Designing a nanobody against a PadR family protein

The target is a bacterial protein, the transcription regulator PadR N-terminal domain-containing protein.

Target sequence: MIPSGENWKTQIRKGYIELCVLLLIRAHTRIYGFDLIEKLSVSELAVKEGTLYPLLSRMTTDGLLSANWEMEAVKGHPRKFYSLTRAGNRALDEMVGEFERMVRTFERLAQAEKGTK

Starting nanobody, numbered sequentially rather than by an antibody scheme: QVQLVESGGGLVQAGGSLRLSCAASGFTSSIVESHWYRQAPGKEREWVAAIEGYGGDTHYADSVKGRFTISRDNAKNTVYLQMNSLKPEDTAVYYCNVEAINGRGRLEDYWGQGTQVTVSA

The two are predicted to dock like this:
């Protein structure tokens, strides 16, 4: 596949969304899927429910997330909450480390380009 | 103009079965969860079963676990409640509830009018 501007954005966002979703789940300990949609929207990384829910399902199947039905007193019915498993926490740590390395490499290359005028 | 219409209620003897349907129309937004509730005369409404709009995972109240099955047909935009091994204690008005994300990105609840289930001894 030959990259284009739209294809490049799609590929880079795909991995970035996964990283951000795991970060938000860990930050909140456990979270309901719709609240996660709202948190992503506030962070200027809007993700549609038709993208987010299949992603959560896949990460649960892959053992990165645990999903539990928990009674929510206000609603009077349970909601399905997601939290990171031990494997999910390890995967997130690795993803964060790799992302930080990529950022440092980008910054070096961008600064070198400016300096060579 | 979202509408939820329950059907399939009726009178049945203990040990019998009924299948409730909840047909949804007018939705332009994404259904996130569907639920069945019931309310017996003189009692508070109680939750019965849930099914996710995505992935299809289900959950049940302890009082119906093993006897009731919630399911969904996306092509018909309909949620079902298969009720087996019915007991007189299951006598109630059964309500369909849908939580959906509306056109403004808000999660909203929608309710049907209810369908009567009567289980005789």
């Amino acid at each position: 596949m030959i990259p284009s501007g739209e294809n490049w954005k799609t590929q880079i966002r795909k991995g970035y969304i996964e990283l951000c979703v795991l970060l938000l789940i860990r930050a909140h300990t456990r979270i309901y899927g719709f609240d996660l949609i709202e948190k992503l929207s506030v962070s200027e990384l809007a993700v549609k429910e038709g993208t987010l829910y299949p992603l959560l399902s896949r990460m649960t199947t892959d053992g990165l997330l645990s999903a539990n039905w928990e009674m929510e007193a206000v609603k009077g019915h349970p909601r399905k909450f997601y939290s990171l498993t031990r494997a999910g926490n390890r995967a997130l740590d690795e993803m964060v480390g790799e992302f930080e390395r990529m950022v440092r490499t980008f910054e070096r290359l961008a600064q070198a380009e400016k300096g060579t005028k | 103009q979202v509408q939820l219409v329950e059907s399939g209620g009726g009178l049945v003897q203990a040990g019998g079965s009924l299948r409730l349907s909840c047909a949804a129309s007018g939705f332009t937004s994404s259904i996130v969860e569907s639920h069945w509730y019931r309310q017996a005369p003189g009692k508070e409404r109680e939750w019965v079963a849930a099914i996710e709009g995505y992935g299809g995972d289900t959950h049940y109240a302890d009082s119906v676990k093993g006897r009731f099955t919630i399911s969904r047909d996306n092509a018909k935009n309909t949620v079902y409640l298969q009720m087996n091994s019915l007991k007189p204690e299951d006598t109630a008005v059964y309500y369909c509830n849908v939580e959906a994300i509306n056109g403004r990105g808000r999660l909203e609840d929608y309710w049907g009018q209810g369908t009567q289930v009567t289980v005789s001894a």

All structures and binding outcomes here are computed predictions, not experimental measurements.

Trial 1 makes the binder mutations Glu33→Trp, Tyr54→Gln and Asp57→Tyr, and the predicted strength of binding shrinks sharply. In the starting design, Glu33 of CDR1 hydrogen-bonds to target Tyr32. In CDR2, Tyr54 lies against the target's helical Glu49, Gly50 and Tyr53, while Asp57 hydrogen-bonds to target Trp69 and forms a salt bridge with target Lys80. The variant cannot be placed reliably, so its contacts are unknown. The starting design remains the incumbent, the best so far and the basis of the next trial.

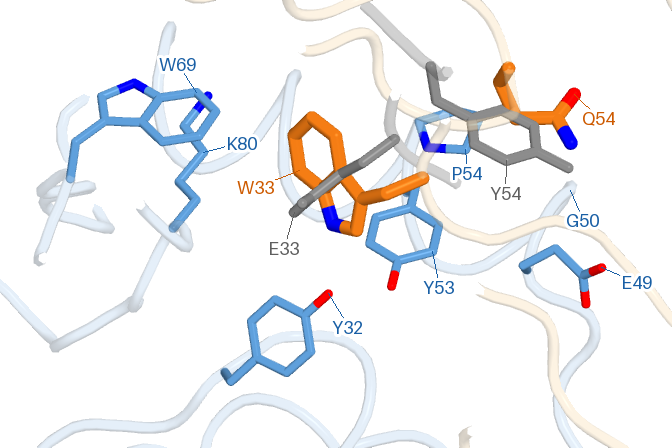
Glu33→Trp and Tyr54→Gln near target Tyr32, Glu49 and Tyr53, with old side chains gray, new ones orange and target residues blue. The close-ups each come from a single predicted structure, whose polar contacts are dashed; a bond that most other predictions lack is treated as absent in the text.

Under the Ser30→Tyr and Ile101→Leu mutations of trial 2, interaction with the target is predicted to be disfavoured. Leu101 in CDR3 touches target Phe34 and Glu49, as isoleucine does. Tyr30 still meets target Glu49 but lacks serine's hydrogen bond. Binder Glu33 also loses its hydrogen bond, and binder Tyr54 trades target Glu49 and Gly50 for Pro54, suggesting a disturbance beyond the mutated sites.

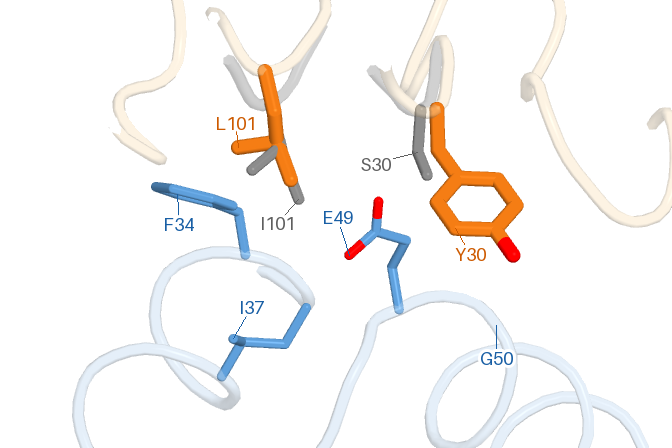
Ile101→Leu and Ser30→Tyr near target Phe34, Ile37 and Glu49.

If Tyr54→Arg and Ile101→Lys are engineered into the binder, as in trial 3, the target is expected to find it a looser partner. Arg54 retains only target Tyr53, and Lys101 keeps target Phe34 while exchanging contact with Glu49 for a salt bridge to Glu38. Binder Ser30 also lets go of target Glu49. The new charge pair apparently cannot offset the combined losses.

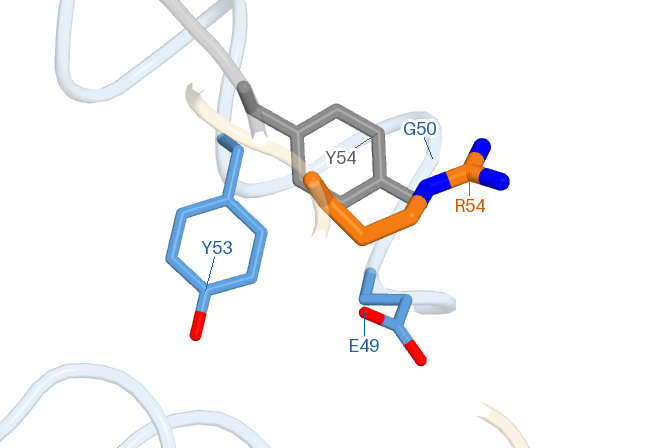
Tyr54→Arg beside target Glu49, Gly50 and Tyr53.

Trial 4 sets Glu52→Val and Ile101→Val against the incumbent: the variant is predicted to bind far more weakly. Binder Glu52 rests against target Trp69 and pairs with Lys80, whereas valine touches target Tyr53 and Trp69 but has no charge to offer. The shorter Val101 no longer reaches target Glu49, and binder Asp57 parts from target Trp69. The missing salt bridge is a plausible cause, though it is not tested alone.

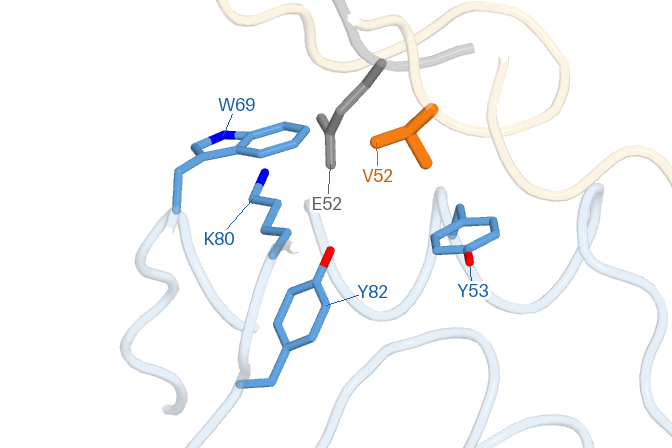
Glu52→Val among target Tyr53, Trp69, Lys80 and Tyr82.

Versus the incumbent, the Tyr54→Glu, Glu99→Arg and Asp109→Phe variant of trial 5 is modelled as much the weaker binder. In the incumbent's CDR3, Glu99 forms salt bridges with target Lys75 and Arg79, and Asp109 with that same lysine. No dependable pose emerges for the variant, but reversing one charge and removing the other probably suits this basic patch poorly.

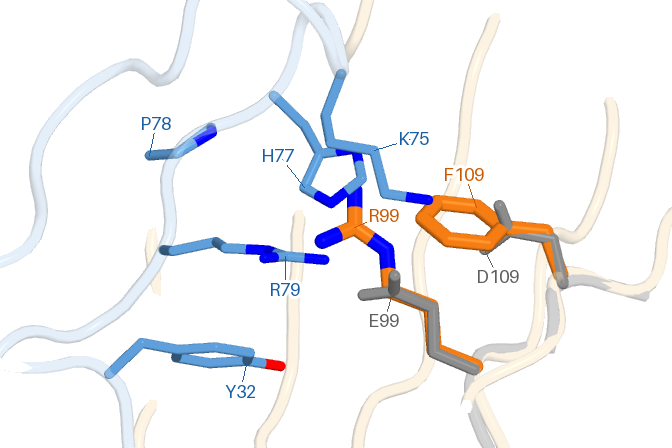
Glu99→Arg and Asp109→Phe, laid onto the earlier design's pose, near target Lys75, His77 and Arg79.

With Gly105→Leu and Leu107→Thr in trial 6, the binder is predicted to hold the target more loosely. Within CDR3, Leu105 reaches target Ser41, where glycine only grazes Phe34. However, Leu107 lies against target Tyr32 and Phe34, and the smaller, polar threonine keeps only the latter. Binder Val32 also loses target Tyr53, so reduced packing against aromatic rings may explain the result.

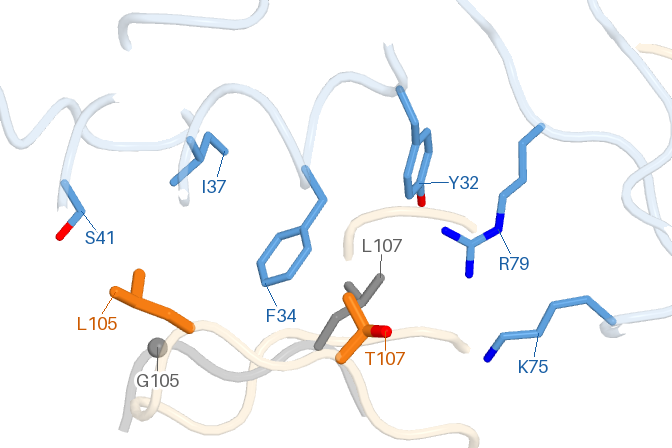
Leu107→Thr and Gly105→Leu near target Tyr32, Phe34 and Ser41.

For the His35→Tyr, Tyr54→His and Gly105→Ile variant of trial 7, the computed strength of binding persists at about the same level. Tyr35 preserves histidine's hydrogen bond and packing with target His77 and adds a bond to the backbone of target Pro78. His54 keeps only target Tyr53, Ile105 merely brushes the surface, and the binder's framework Trp47 gains target Met71. Gains and losses may cancel, and the mutations are not carried forward.

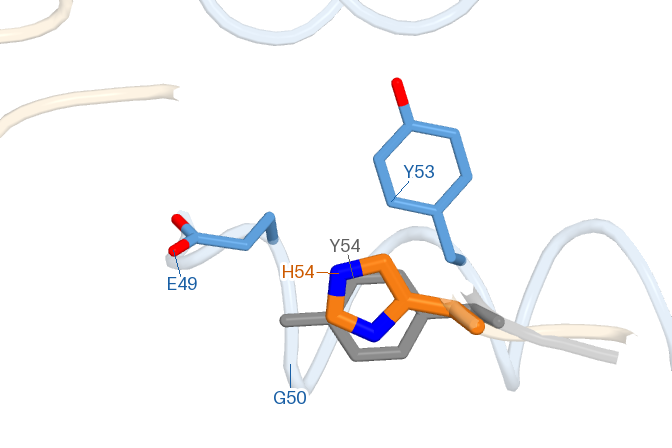
Tyr54→His beside target Glu49, Gly50 and Tyr53.

Under Tyr54→Arg, His59→Arg and Asp109→Asn in trial 8, the modelled interaction is disfavoured. The nanobody adopts a different pose. Whereas its His59 sits against target Trp69 and Pro78, Arg59 meets target Phe34 and forms a salt bridge with Glu49. Neither Arg54 nor Asn109 of the binder finds a lasting contact, so the new bridge belongs to another arrangement instead of adding to the old one.

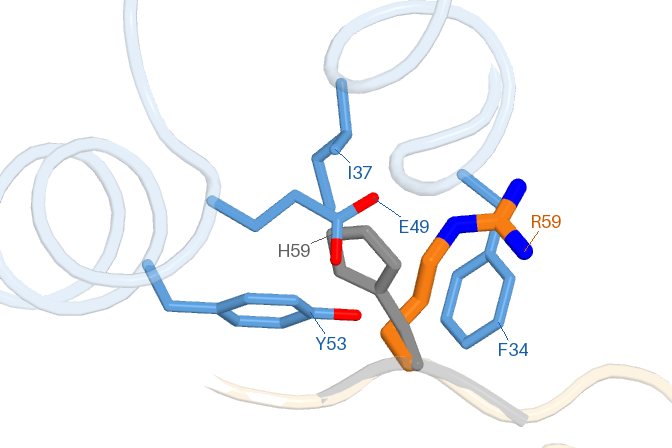
His59→Arg near target Phe34, Glu49 and Tyr53, with the old binder laid onto the new pose.

When trial 9 introduces Asp57→Ala, Glu99→Gln and Gly105→Val, the target is predicted to find the binder a far looser partner. Its placement is too uncertain to reveal contacts. Alanine and glutamine are neutral, however, so the likely cost is the salt bridges to target Lys80, Lys75 and Arg79.

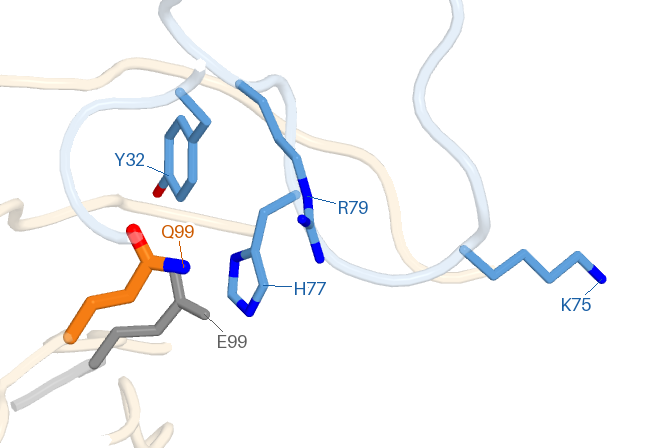
Glu99→Gln among target Tyr32, Lys75, His77 and Arg79.

Trial 10 compares Asp57→Ser, Leu107→Phe and Asp109→Glu with the incumbent: predicted binding is far weaker. The mutations remove a charge near target Lys80, add bulk near Tyr32 and Phe34, and lengthen the acid facing Lys75. Without a trustworthy pose, contacts cannot show which matters.

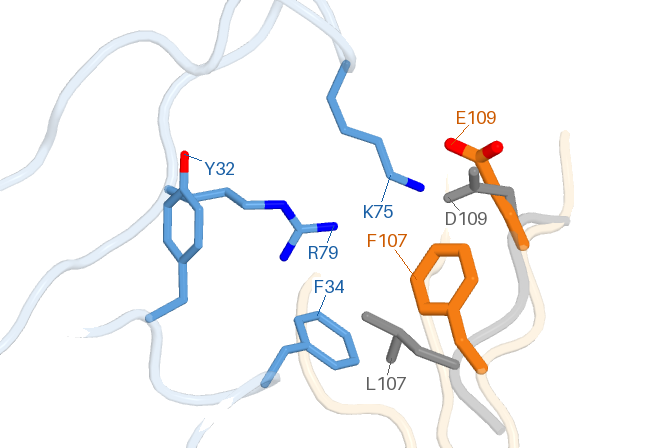
Leu107→Phe and Asp109→Glu near target Tyr32, Phe34, Lys75 and Arg79.

Versus the incumbent, the Asp57→Glu, Glu99→Asp and Arg106→Asn variant of trial 11 is expected to be the weaker binder. Glu57 reproduces aspartate's contacts, and binder position 106 only skims target Phe34 either way. The shorter Asp99 holds target His77 and Arg79 but loses Lys75, while binder Glu33 loses its hydrogen bond to target Tyr32. Reach may therefore matter at position 99, as well as charge.

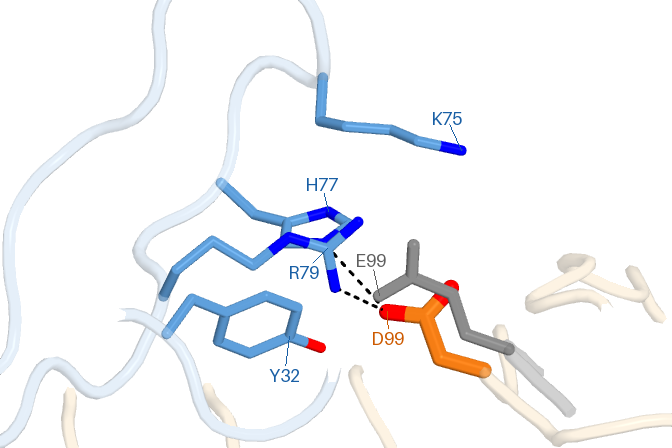
Glu99→Asp among target Tyr32, Lys75, His77 and Arg79.

With Val32→Ile and Gly105→Pro in trial 12, the binder is predicted to hold the target more tightly. Ile32 keeps valine's contact with target Tyr53 and, being a carbon larger, also reaches Glu49. Pro105 lightly touches target Phe34, Ile37 and Ser41, and its ring may stiffen CDR3 where glycine leaves it flexible. Either mutation could be responsible, and both pass into the new incumbent.

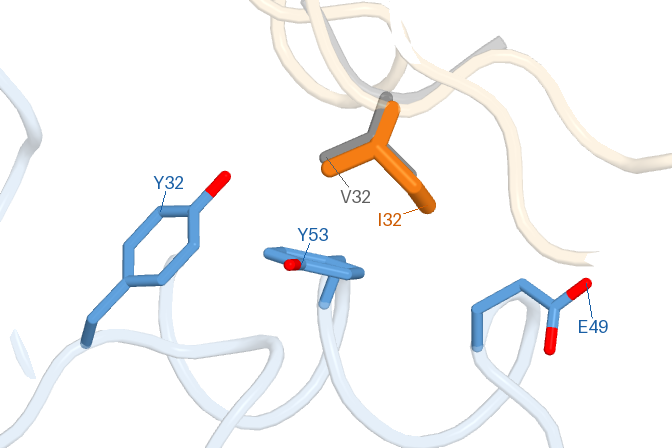
Val32→Ile near target Tyr32, Glu49 and Tyr53.

For the Ser30→Asp, Tyr54→Lys and Asp57→Glu variant of trial 13, the predicted strength of binding falls steeply. There is no reliable pose to inspect. Aspartate may repel target Glu49, to which serine donates a hydrogen bond, and lysine lacks the flat ring that binder Tyr54 lays against the helix.

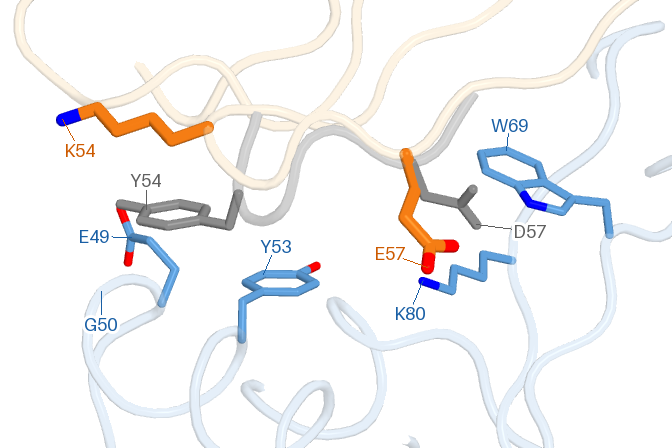
Asp57→Glu and Tyr54→Lys near target Glu49, Tyr53, Trp69 and Lys80.

Under Ser30→Gln and Tyr54→Asn in trial 14, the computed interaction is strongly disfavoured. Gln30 touches target Glu49 without hydrogen-bonding to it, and Asn54 sustains none of tyrosine's contacts. Binder Glu52 gains a hydrogen bond to target Tyr82, but this seems poor compensation for the losses along the helix.

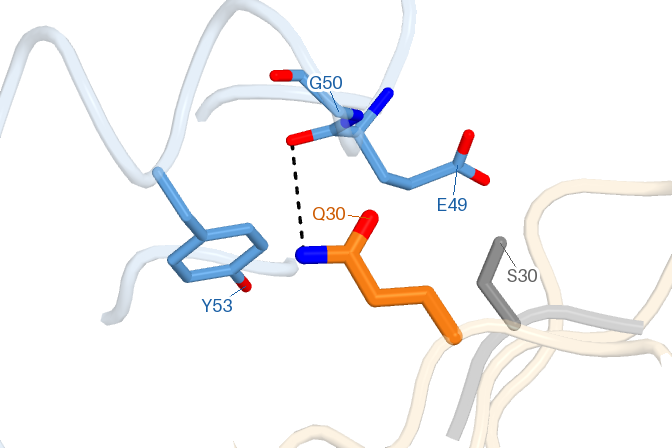
Ser30→Gln beside target Glu49, Gly50 and Tyr53.

If Tyr54→Met and Pro105→Lys are built in, as in trial 15, the target is expected to find the binder a looser partner. Met54 covers target Glu49 and Tyr53 but misses Gly50, and Lys105 grazes only target Phe34. Binder Glu52 again bonds to target Tyr82. Exchanging rigid rings for flexible chains may give a less snug fit.

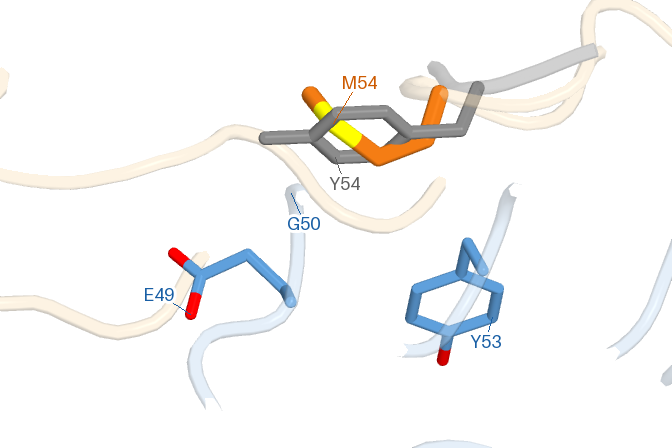
Tyr54→Met beside target Glu49, Gly50 and Tyr53.

Trial 16 sets Glu52→Phe, Tyr54→His and Asp57→Glu against the incumbent: the variant is predicted to bind far more weakly. Phe52 touches target Tyr53 and Lys80 but gives up Trp69 and the salt bridge. His54 meets target Tyr53 and Pro54 while losing Glu49 and Gly50, and binder Glu57 preserves the old contacts. Since His54 is tolerated in trial 7, suspicion falls on the loss of the acid at position 52, as in trial 4.

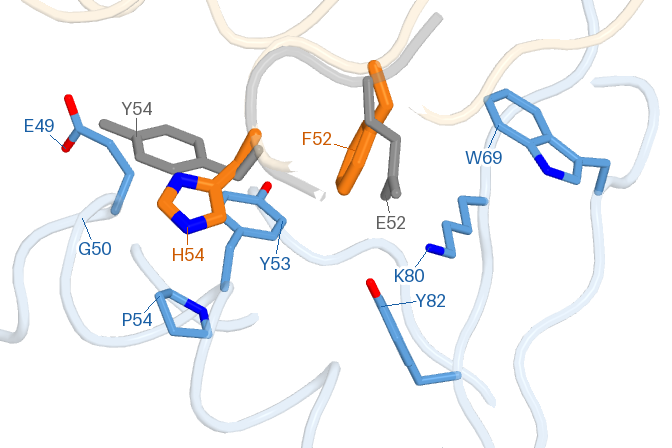
Tyr54→His and Glu52→Phe near target Tyr53, Pro54, Trp69 and Lys80.

Versus the incumbent, the Glu52→Asp, Gly53→Met and Gly55→Asp variant of trial 17 is modelled as the stronger binder. Asp52 retains glutamate's packing and its salt bridge to target Lys80, and Asp55, replacing a glycine without stable contacts, pairs with the same lysine. Binder Met53 has no consistent partner. Elsewhere in the binder, Tyr54 gains target Pro54 and Glu99 hydrogen-bonds to target Tyr32, though Asp57 loses its packing against target Trp69. Surrounding the lysine with acids is a likely but unisolated explanation. All three mutations are kept.

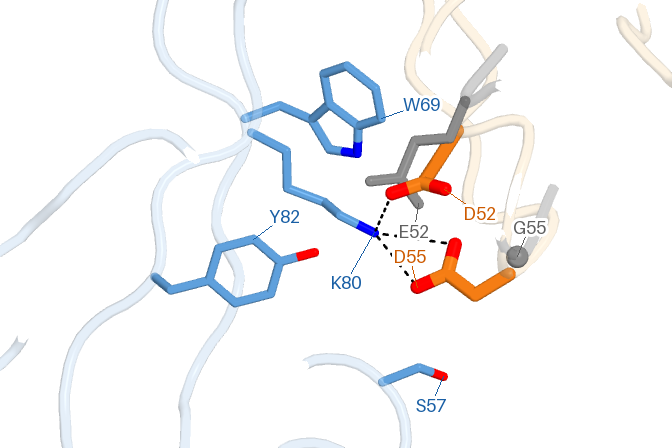
Glu52→Asp and Gly55→Asp near target Ser57, Trp69, Lys80 and Tyr82.

With Ser30→Leu, Asp57→Gly and Ile101→Leu in trial 18, the binder is predicted to hold the target much more loosely. Leu30 cannot supply serine's hydrogen bond to target Glu49, and Gly57 forfeits the bonds to target Trp69 and Lys80. Binder Leu101 keeps isoleucine's partners, but binder Glu33 and Glu99 stop hydrogen-bonding to target Tyr32. Added packing by binder Leu107 on that tyrosine apparently cannot replace these polar interactions.

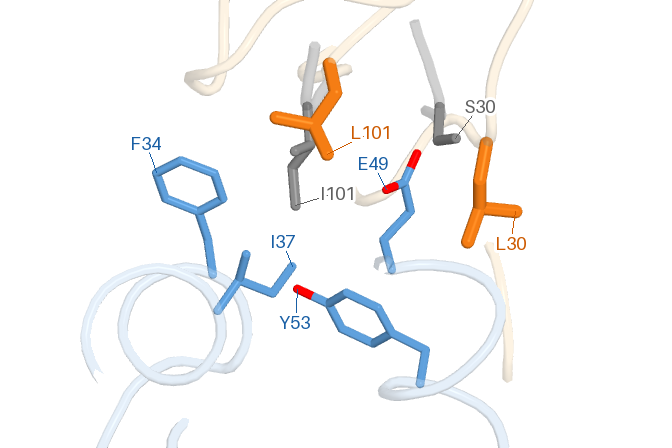
Ile101→Leu and Ser30→Leu near target Phe34, Ile37, Glu49 and Tyr53.

The best design is thus that of trial 17, carrying Val32→Ile, Glu52→Asp, Gly53→Met, Gly55→Asp and Gly105→Pro. Its interface is modelled with confidence, and its predicted binding is far better than that of the starting design.

Final sequence: QVQLVESGGGLVQAGGSLRLSCAASGFTSSIIESHWYRQAPGKEREWVAAIDMYDGDTHYADSVKGRFTISRDNAKNTVYLQMNSLKPEDTAVYYCNVEAINGRPRLEDYWGQGTQVTVSA

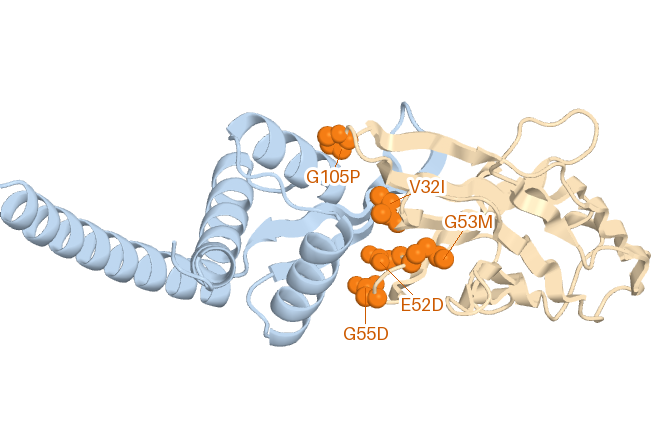
The whole final complex, with the target pale blue, the binder pale orange and side chains that differ from the start as orange spheres.

Against this target, the predictions favour acids facing the basic residues. Aspartates at binder positions 52, 55 and 57 gather around target Lys80, binder Glu99 spans target Lys75 and Arg79, and binder Asp109 also engages target Lys75. The binder's aromatic His35, Tyr37, Trp47 and His59 together cover target Trp69, His77 and Pro78.

On the helical side, the predictions favour a small hydrogen-bond donor, serine, at binder position 30 for target Glu49, with isoleucine at 32 and a ring, preferably tyrosine, at 54 for target Tyr53. The binder's nonpolar Ile101, Pro105 and Leu107 suit target Phe34, and its Glu33 supplies a hydrogen bond with target Tyr32. Because mutations are tested in groups, each preference is an inference. The changes to avoid appear to be neutralizing or reversing the interface acids, shortening the side chain at 99, enlarging that at 30, and giving up established packing for an isolated new contact.